Client: The target is an anti-sigma factor antagonist from an unclassified Pseudanabaena.

Target sequence: MTTFTATAPTISLTAFKSGTALVLRPDAARLDLEVAEQLLQRVESYFSANQLMNREQDVTVLVDLQNVAFLDSKGLGALLSALKIASAHNGKLFLCSLQESVRLLCEITKMDRVFTIFEDCESFSQYSANMLEGDLRDRPLITL

Starting binder: NFFDKFYNFDKVLKIFDKVMEEVEEEYAKEHGVSPPDFEESPEFVKYLRKYKDKIPIELWKLLQ

Modelled complex:
Amino acid sequence: MTTFTATAPTISLTAFKSGTALVLRPDAARLDLEVAEQLLQRVESYFSANQLMNREQDVTVLVDLQNVAFLDSKGLGALLSALKIASAHNGKLFLCSLQESVRLLCEITKMDRVFTIFEDCESFSQYSANMLEGDLRDRPLITL
Amino acid sequence: NFFDKFYNFDKVLKIFDKVMEEVEEEYAKEHGVSPPDFEESPEFVKYLRKYKDKIPIELWKLLQ
């Protein structure tokens, strides 16, 4: 009987759960093509796998950009594609931890109107906790 | 209505590339030449900060 030994894949992206969200943290200073493809594959896989299992809460991905020092149009295109994937699955995708260069570029290009951006993972955790409290479905709207 | 919720991605990417080009040109005007990989240098952030304060409304209007 032959035993196969699989080589561990090279990972350019750290992934972990934070509450009900999947956090994806690129490990490179630049979102090049390889990192972008891994990001998009993980986003698609996560939303596809969770579409039926999490019907009571939004399926959520947080892209943590703390290691990303530079963003070019290819990297921005990847982030926009990830958002489109989330939207196609009725999920949410957020960004956090923008370094100054990336933050300035996002402001200038008005990407803060496209993405919801948190200062860091802790800020998202506070938002996520409020979503769980706000999951009381019959919160009345004040109408007058 | 949600028709403005997502920008035309091609136009946003063009703004992005144009901003990158203009910031590097501004540096080159003051220093005669820009270094290779200028966008990865600390000088890029300094000049981007200056450019951000003068966000060209005109560039944005060209897209919508």

Consultant: All structures and outcomes here are computed, not measured.

Client: The first step swaps binder residues E39M, E40Q and K52D. Loop residues E39 and E40 form salt bridges with target R30, and E39 also lies against target F70. K52, in helix 2, pairs with target E107 and touches I108. Is binding predicted to drop?

Consultant: Yes, it is predicted to drop, and no reliable pose emerges. Losing the salt bridges and placing an acid near target E107 are plausible causes, though the swaps can't be separated.

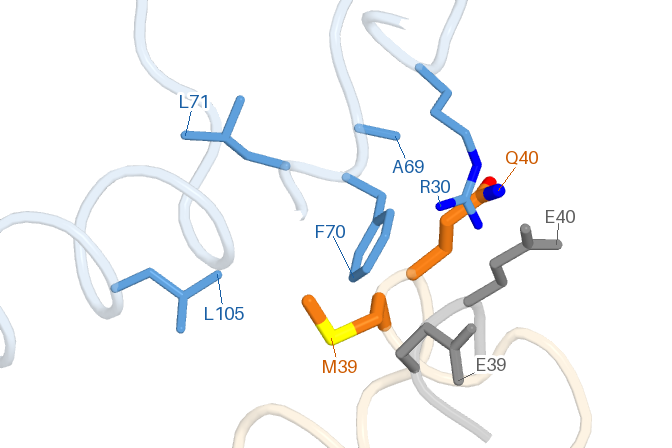
E39M and E40Q, overlaid on the parent's pose near target R30 and F70, with old side chains gray, new ones orange and target residues blue. The close-ups each come from a single predicted structure, whose polar contacts are dashed; the discussion ignores those that don't recur across predictions.

Client: Take Y7E and W60F. Loop residue Y7 rests on target R113 and V114, and W60, in helix 2, on K110. Does the variant gain or lose predicted affinity?

Consultant: Neither, so the parent sequence stays. E7 has no lasting contact, while F60 still meets target K110. Binder F2 and F6 pick up target L83 and K84, perhaps compensating.

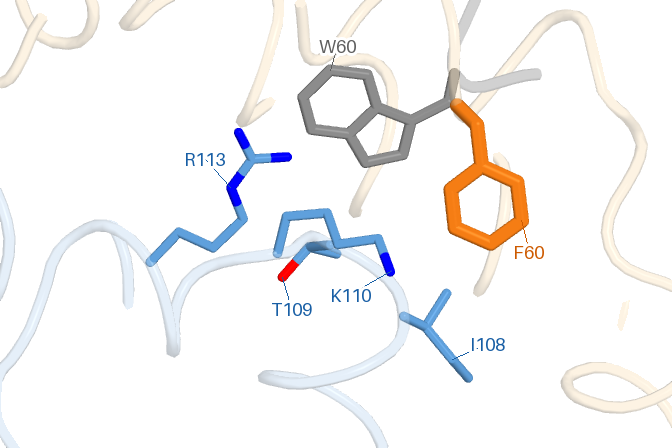
W60F beside target T109 and K110.

Client: V19, in helix 1, touches target I108, and V45, in helix 2, touches E100 and S101. Is V19I with V45A worth pursuing?

Consultant: Not for binding, which is predicted to be about unchanged. I19 keeps target I108, A45 only grazes its neighbours, and binder R49 gains target L104. Position 45 seems to need little bulk.

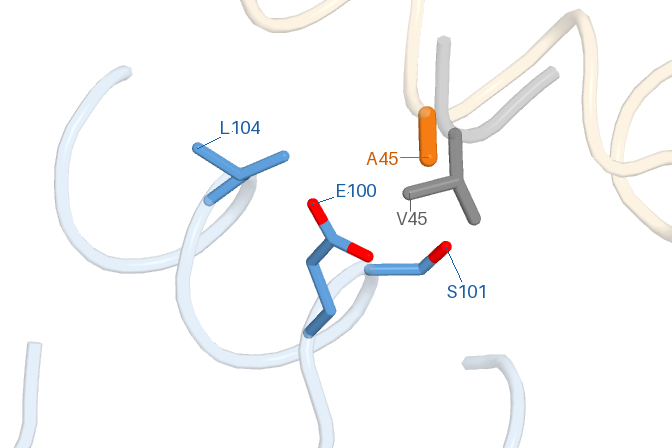
V45A near target E100, S101 and L104.

Client: Loop residue K5 has no stable contact, while D17, in helix 1, hydrogen-bonds to target S73. Might K5H with D17G be expected to bind more poorly?

Consultant: No, binding should be similar. Neither new residue holds on to the target, so that hydrogen bond looks dispensable here.

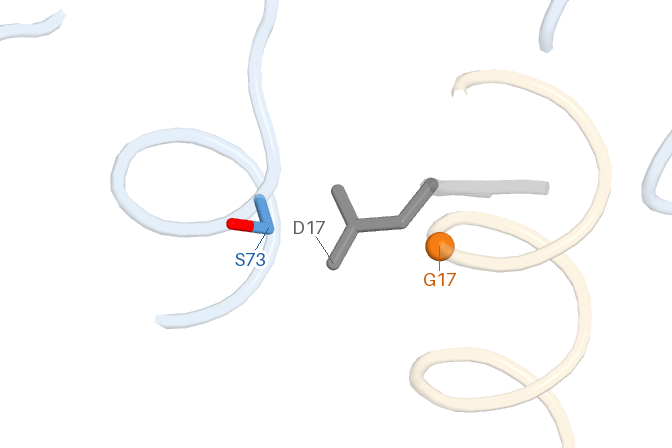
D17G beside target S73.

Client: Assume F9V, V19S and M20Y are introduced. Loop residue F9 covers target L80, while V19 and M20, in helix 1, meet I108 and L105. Is binding predicted to fall?

Consultant: Yes, it is predicted to fall, with no dependable pose. Three hydrophobic contacts change together, two to smaller side chains, which may leave that nonpolar surface poorly covered.

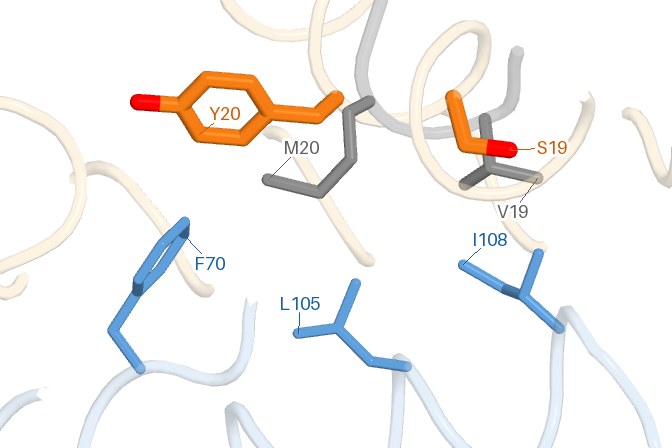
M20Y and V19S near target F70, L105 and I108.

Client: Next come F16Y and V45A. F16, in helix 1, nestles among target L71, D72, S73, L76, L105 and T109, and V45 touches E100 and S101. Does predicted affinity rise or fall?

Consultant: It rises, and this becomes the parent sequence. Y16 keeps those contacts, and its hydroxyl can account for a new hydrogen bond to the backbone of target L71. A45 again only skims the surface. Since V45A was part of a neutral step earlier, the tyrosine is the likelier contributor.

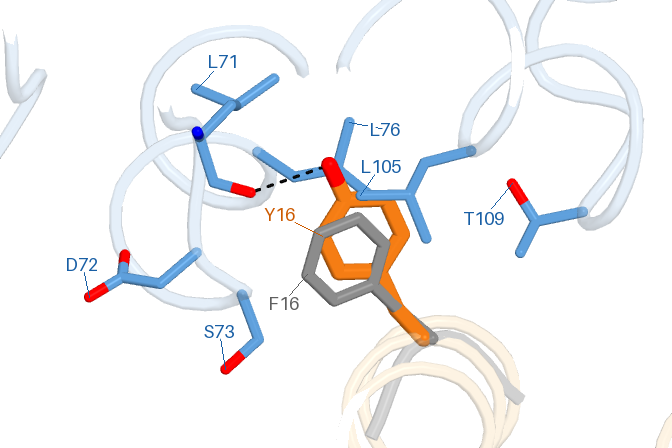
F16Y among target L71, S73, L76 and T109.

Client: In this parent, loop residue F3 touches target L83, and E40 lies against R30 in a salt bridge. Is F3Y with E40S worth pursuing?

Consultant: No, it is predicted to bind worse, and its placement is uncertain. Serine can't keep the charge pair, which may matter in this parent, but F3Y could also contribute.

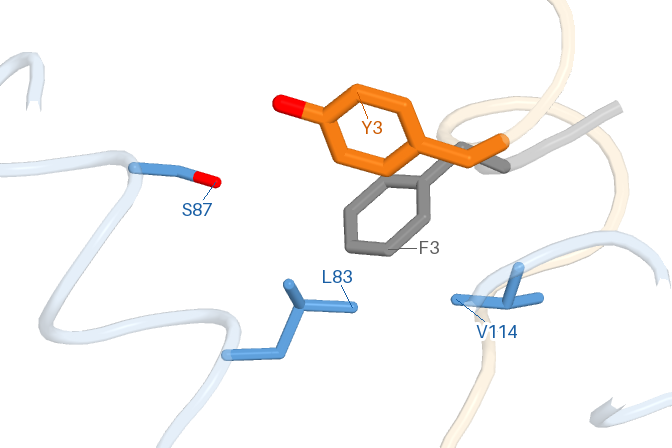
F3Y near target L83 and V114.

Client: F9 covers target L80. In helix 2, L48 meets target S101, L104 and L105, and P56 meets I108. Might F9V, L48V and P56V together be expected to bind more poorly?

Consultant: Yes, much poorer binding is expected, without a trustworthy pose. Valine shortens the reach at 9 and 48 and suits a helix less well than leucine. Both steps with F9V lose, though neither isolates it.

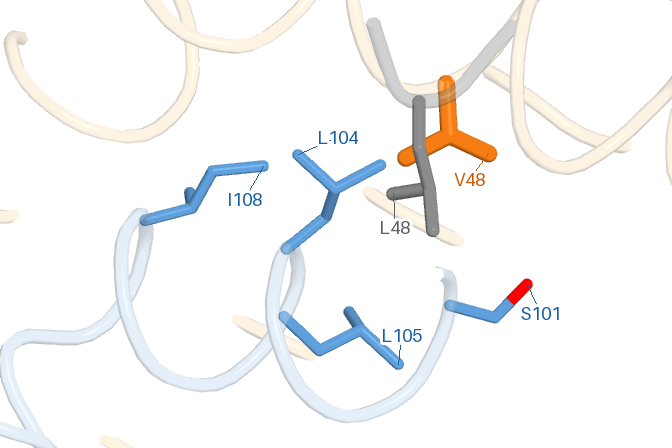
L48V, overlaid on the parent's pose, near target L104 and L105.

Client: Assume E40S and L59F. E40 pairs with target R30, and L59, in helix 2, just brushes I108 and T109. Is binding predicted to drop?

Consultant: Yes, a drop is predicted, and the pose is unresolved. E40S is common to two losses from this parent, pointing tentatively to the missing salt bridge.

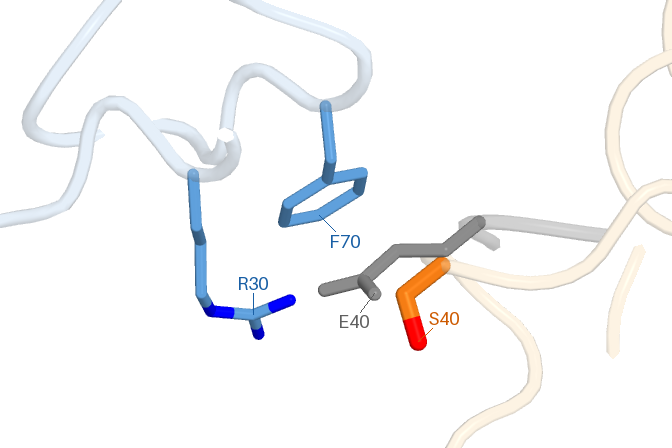
E40S near target R30 and F70.

Client: L13, in helix 1, sits against target S73, L76 and G77, and E40 pairs with R30. Do L13F and E40H gain or lose predicted affinity?

Consultant: They lose a great deal, leaving no convincing pose. A ring may crowd the surface around target G77, and histidine can't replace the negative charge.

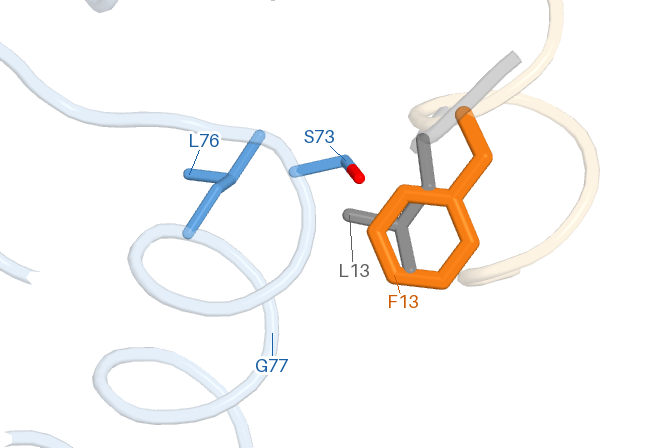
L13F against target S73, L76 and G77.

Client: D17 hydrogen-bonds to target S73, R49 in helix 2 pairs with E100 and touches L104, and P56 meets I108. Is combining D17E, R49N and P56L worthwhile?

Consultant: No, weaker binding is predicted, with no settled pose. Asparagine is too short and uncharged to reproduce the salt bridge, though either other swap may share the blame.

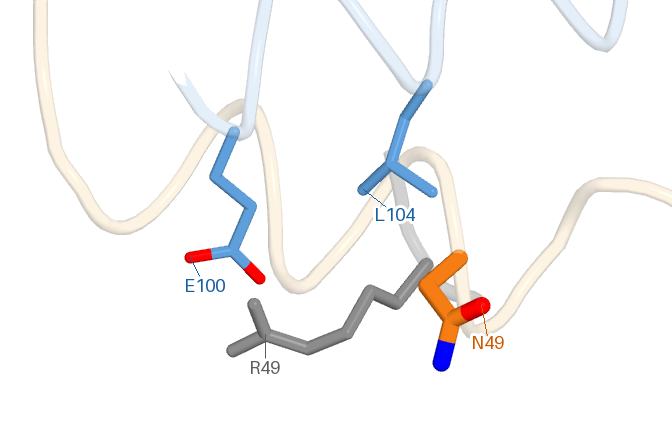
R49N near target E100 and L104.

Client: E39 now touches only target F70, while E40 pairs with R30. Might E39M with E40K be expected to bind more poorly?

Consultant: Yes, poorer binding is expected, and the binder finds no clear position. Removing both acids and putting a lysine beside an arginine probably turns attraction into repulsion.

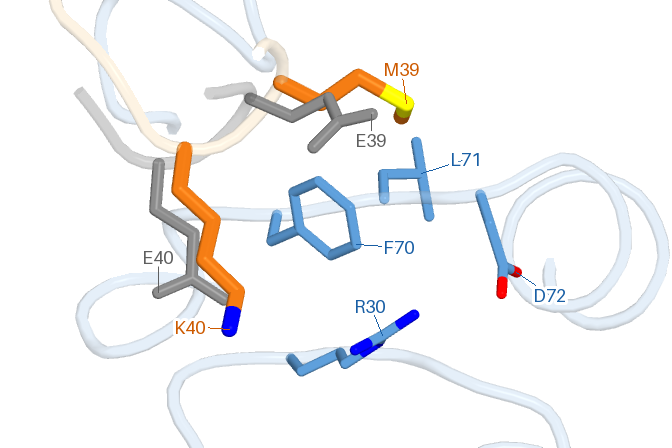
E39M and E40K near target R30 and F70.

Client: Suppose F3Y, F9Y and P56S go in. The old residues touch target L83, L80 and I108, respectively. Is binding predicted to drop?

Consultant: No, it is predicted to rise, giving a new parent sequence. Each new residue hydrogen-bonds to the target's backbone: Y3 at R113, Y9 at T109 and S56 at I108. Y9 also covers target L80, M111 and V114, and S56 still touches I108. Adding hydroxyls while keeping the packing plausibly suits this stretch, but no swap earns the credit alone.

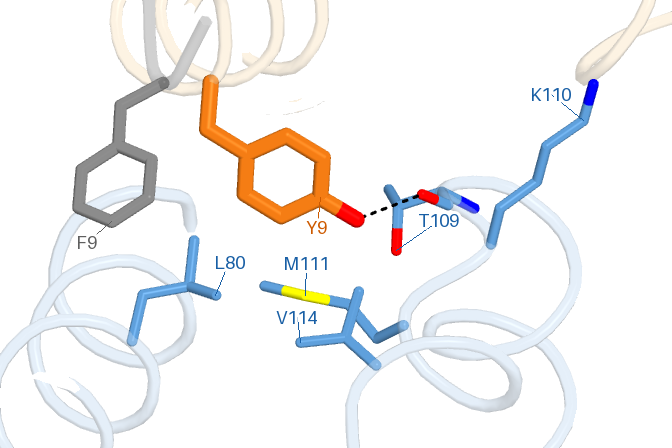
F9Y among target L80, T109, M111 and V114.

Client: Now D10K and E40N. D10, in helix 1, has no persistent contact, and E40 now touches target A69 instead of R30. Does predicted affinity go up or down?

Consultant: Far down, with no reliable pose. The contacts don't explain so large a loss. The binder's shift toward positive charge might contribute.

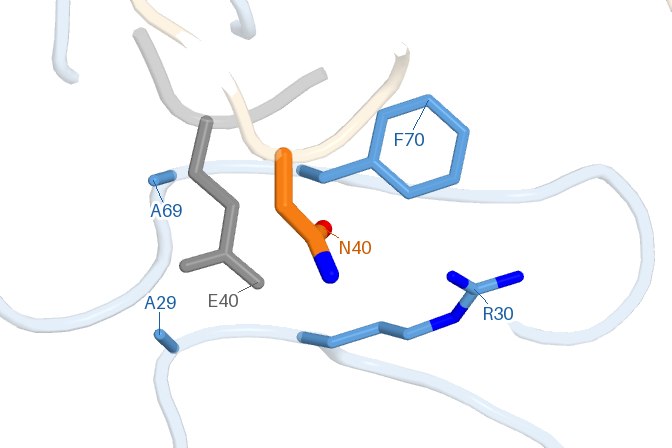
E40N near target R30 and A69.

Client: E40 rests on target A69, and Y51, in helix 2, has no regular contact. Is E40S with Y51H worth pursuing?

Consultant: Yes, it is predicted to bind better and becomes the parent sequence. S40 grazes target A29 and A69, and H51 makes no steady contact. Elsewhere, binder D17 adds a hydrogen bond to target S73's backbone, and L48 gains target L104. E40S may be tolerable now because this parent had no salt bridge at 40 to lose, but the swapped residues' contacts don't explain the gain.

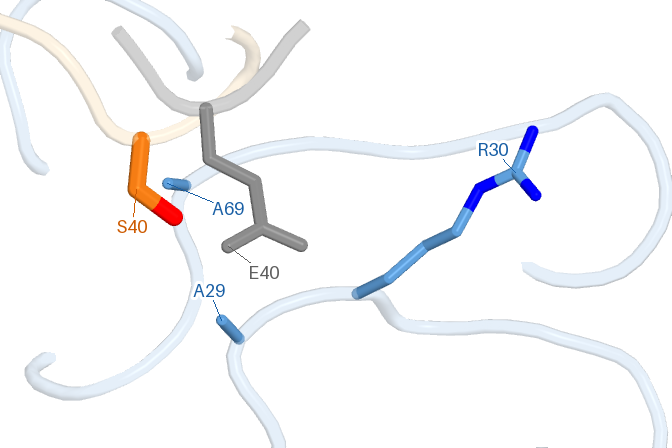
E40S near target A29, R30 and A69.

Client: Loop residue F2 touches target L83 and V114, and L59 brushes I108 and T109. Might F2P with L59F be expected to bind more poorly?

Consultant: No, it should bind better, and both swaps carry forward. P2 keeps target V114, and F59 settles against T109. The binder's N-terminus rearranges: N1 reaches target V114, Y3 gains L80 and a hydrogen bond to T109's backbone, and Y9 releases M111 and V114. Proline may steady that loop while the larger ring fills space at 59. The earlier loss with L59F included E40S in a different parent.

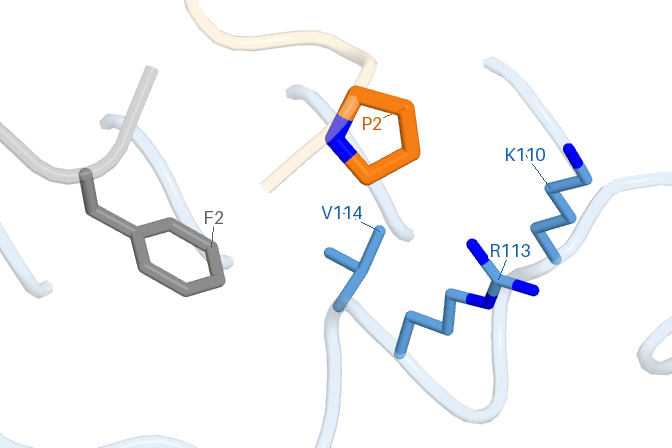
F2P near target R113 and V114, with the old binder overlaid on the new pose.

Client: Assume F6W and D53K. Loop residue F6 skims target K84, and D53, in helix 2, makes no lasting contact. Is binding predicted to fall?

Consultant: Yes, it is predicted to fall. W6 lies against target K84, K53 stays unengaged, and binder F44 gains target F70. However, Y3 loses target L80, so the bulkier ring may disturb the loop.

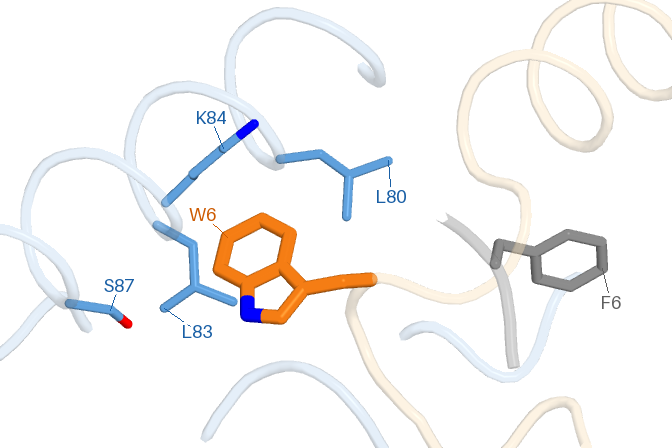
F6W near target L80 and K84, with the old binder overlaid on the new pose.

Client: Take F6W with D17E, where F6 skims target K84 and D17 hydrogen-bonds to S73. Is predicted affinity gained or lost?

Consultant: It is lost. W6 has no stable contact, and E17 only grazes target S73. Binder P2 gains target K110, but Y7 loses its backbone hydrogen bond to K84, and Y3 again leaves L80. That repetition suggests tryptophan unsettles the loop, though it is never tried alone.

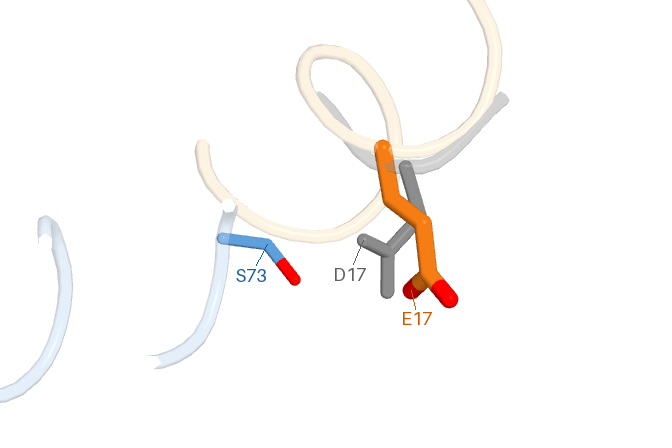
D17E beside target S73.

Client: Which design comes out best overall?

Consultant: The one carrying F2P, F3Y, F9Y, F16Y, E40S, V45A, Y51H, P56S and L59F. It is predicted to bind far better than the start, with a confidently modelled interface.

Final binder: NPYDKFYNYDKVLKIYDKVMEEVEEEYAKEHGVSPPDFESSPEFAKYLRKHKDKISIEFWKLLQ

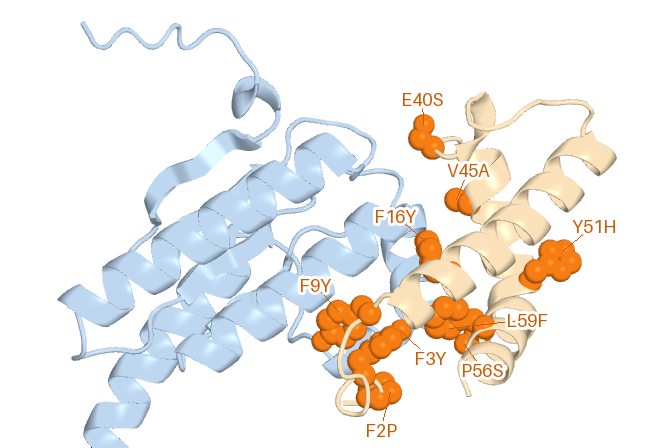
The final complex, with the target pale blue, the binder pale orange and side chains that differ from the start as orange spheres.

Client: What does this target want from a binder?

Consultant: The predictions favor hydrophobic coverage combined with hydrogen bonds to the target's backbone. Binder Y16 reaches target L71's backbone, Y3 reaches T109's, and S56 and W60 reach I108's. Tyrosines at 3 and 9 cover target L80, with P2 beside V114. Nonpolar L13, M20, L48, I55 and F59 cover target L76, L104, L105, I108 and T109. Opposite charges complete the interface: binder E39 with target R30, R49 with E100, and K52 with E107. Small residues can suffice at 40 and 45.

The predictions disfavor variants that break those charge pairs, put valine at 9 or 48, add bulk at 6 or 13, lengthen D17, or place valine or leucine at 56. These warnings all come from combined swaps, and E40S shows that the same swap can appear in a loss or a gain, depending on the parent and its partner swaps.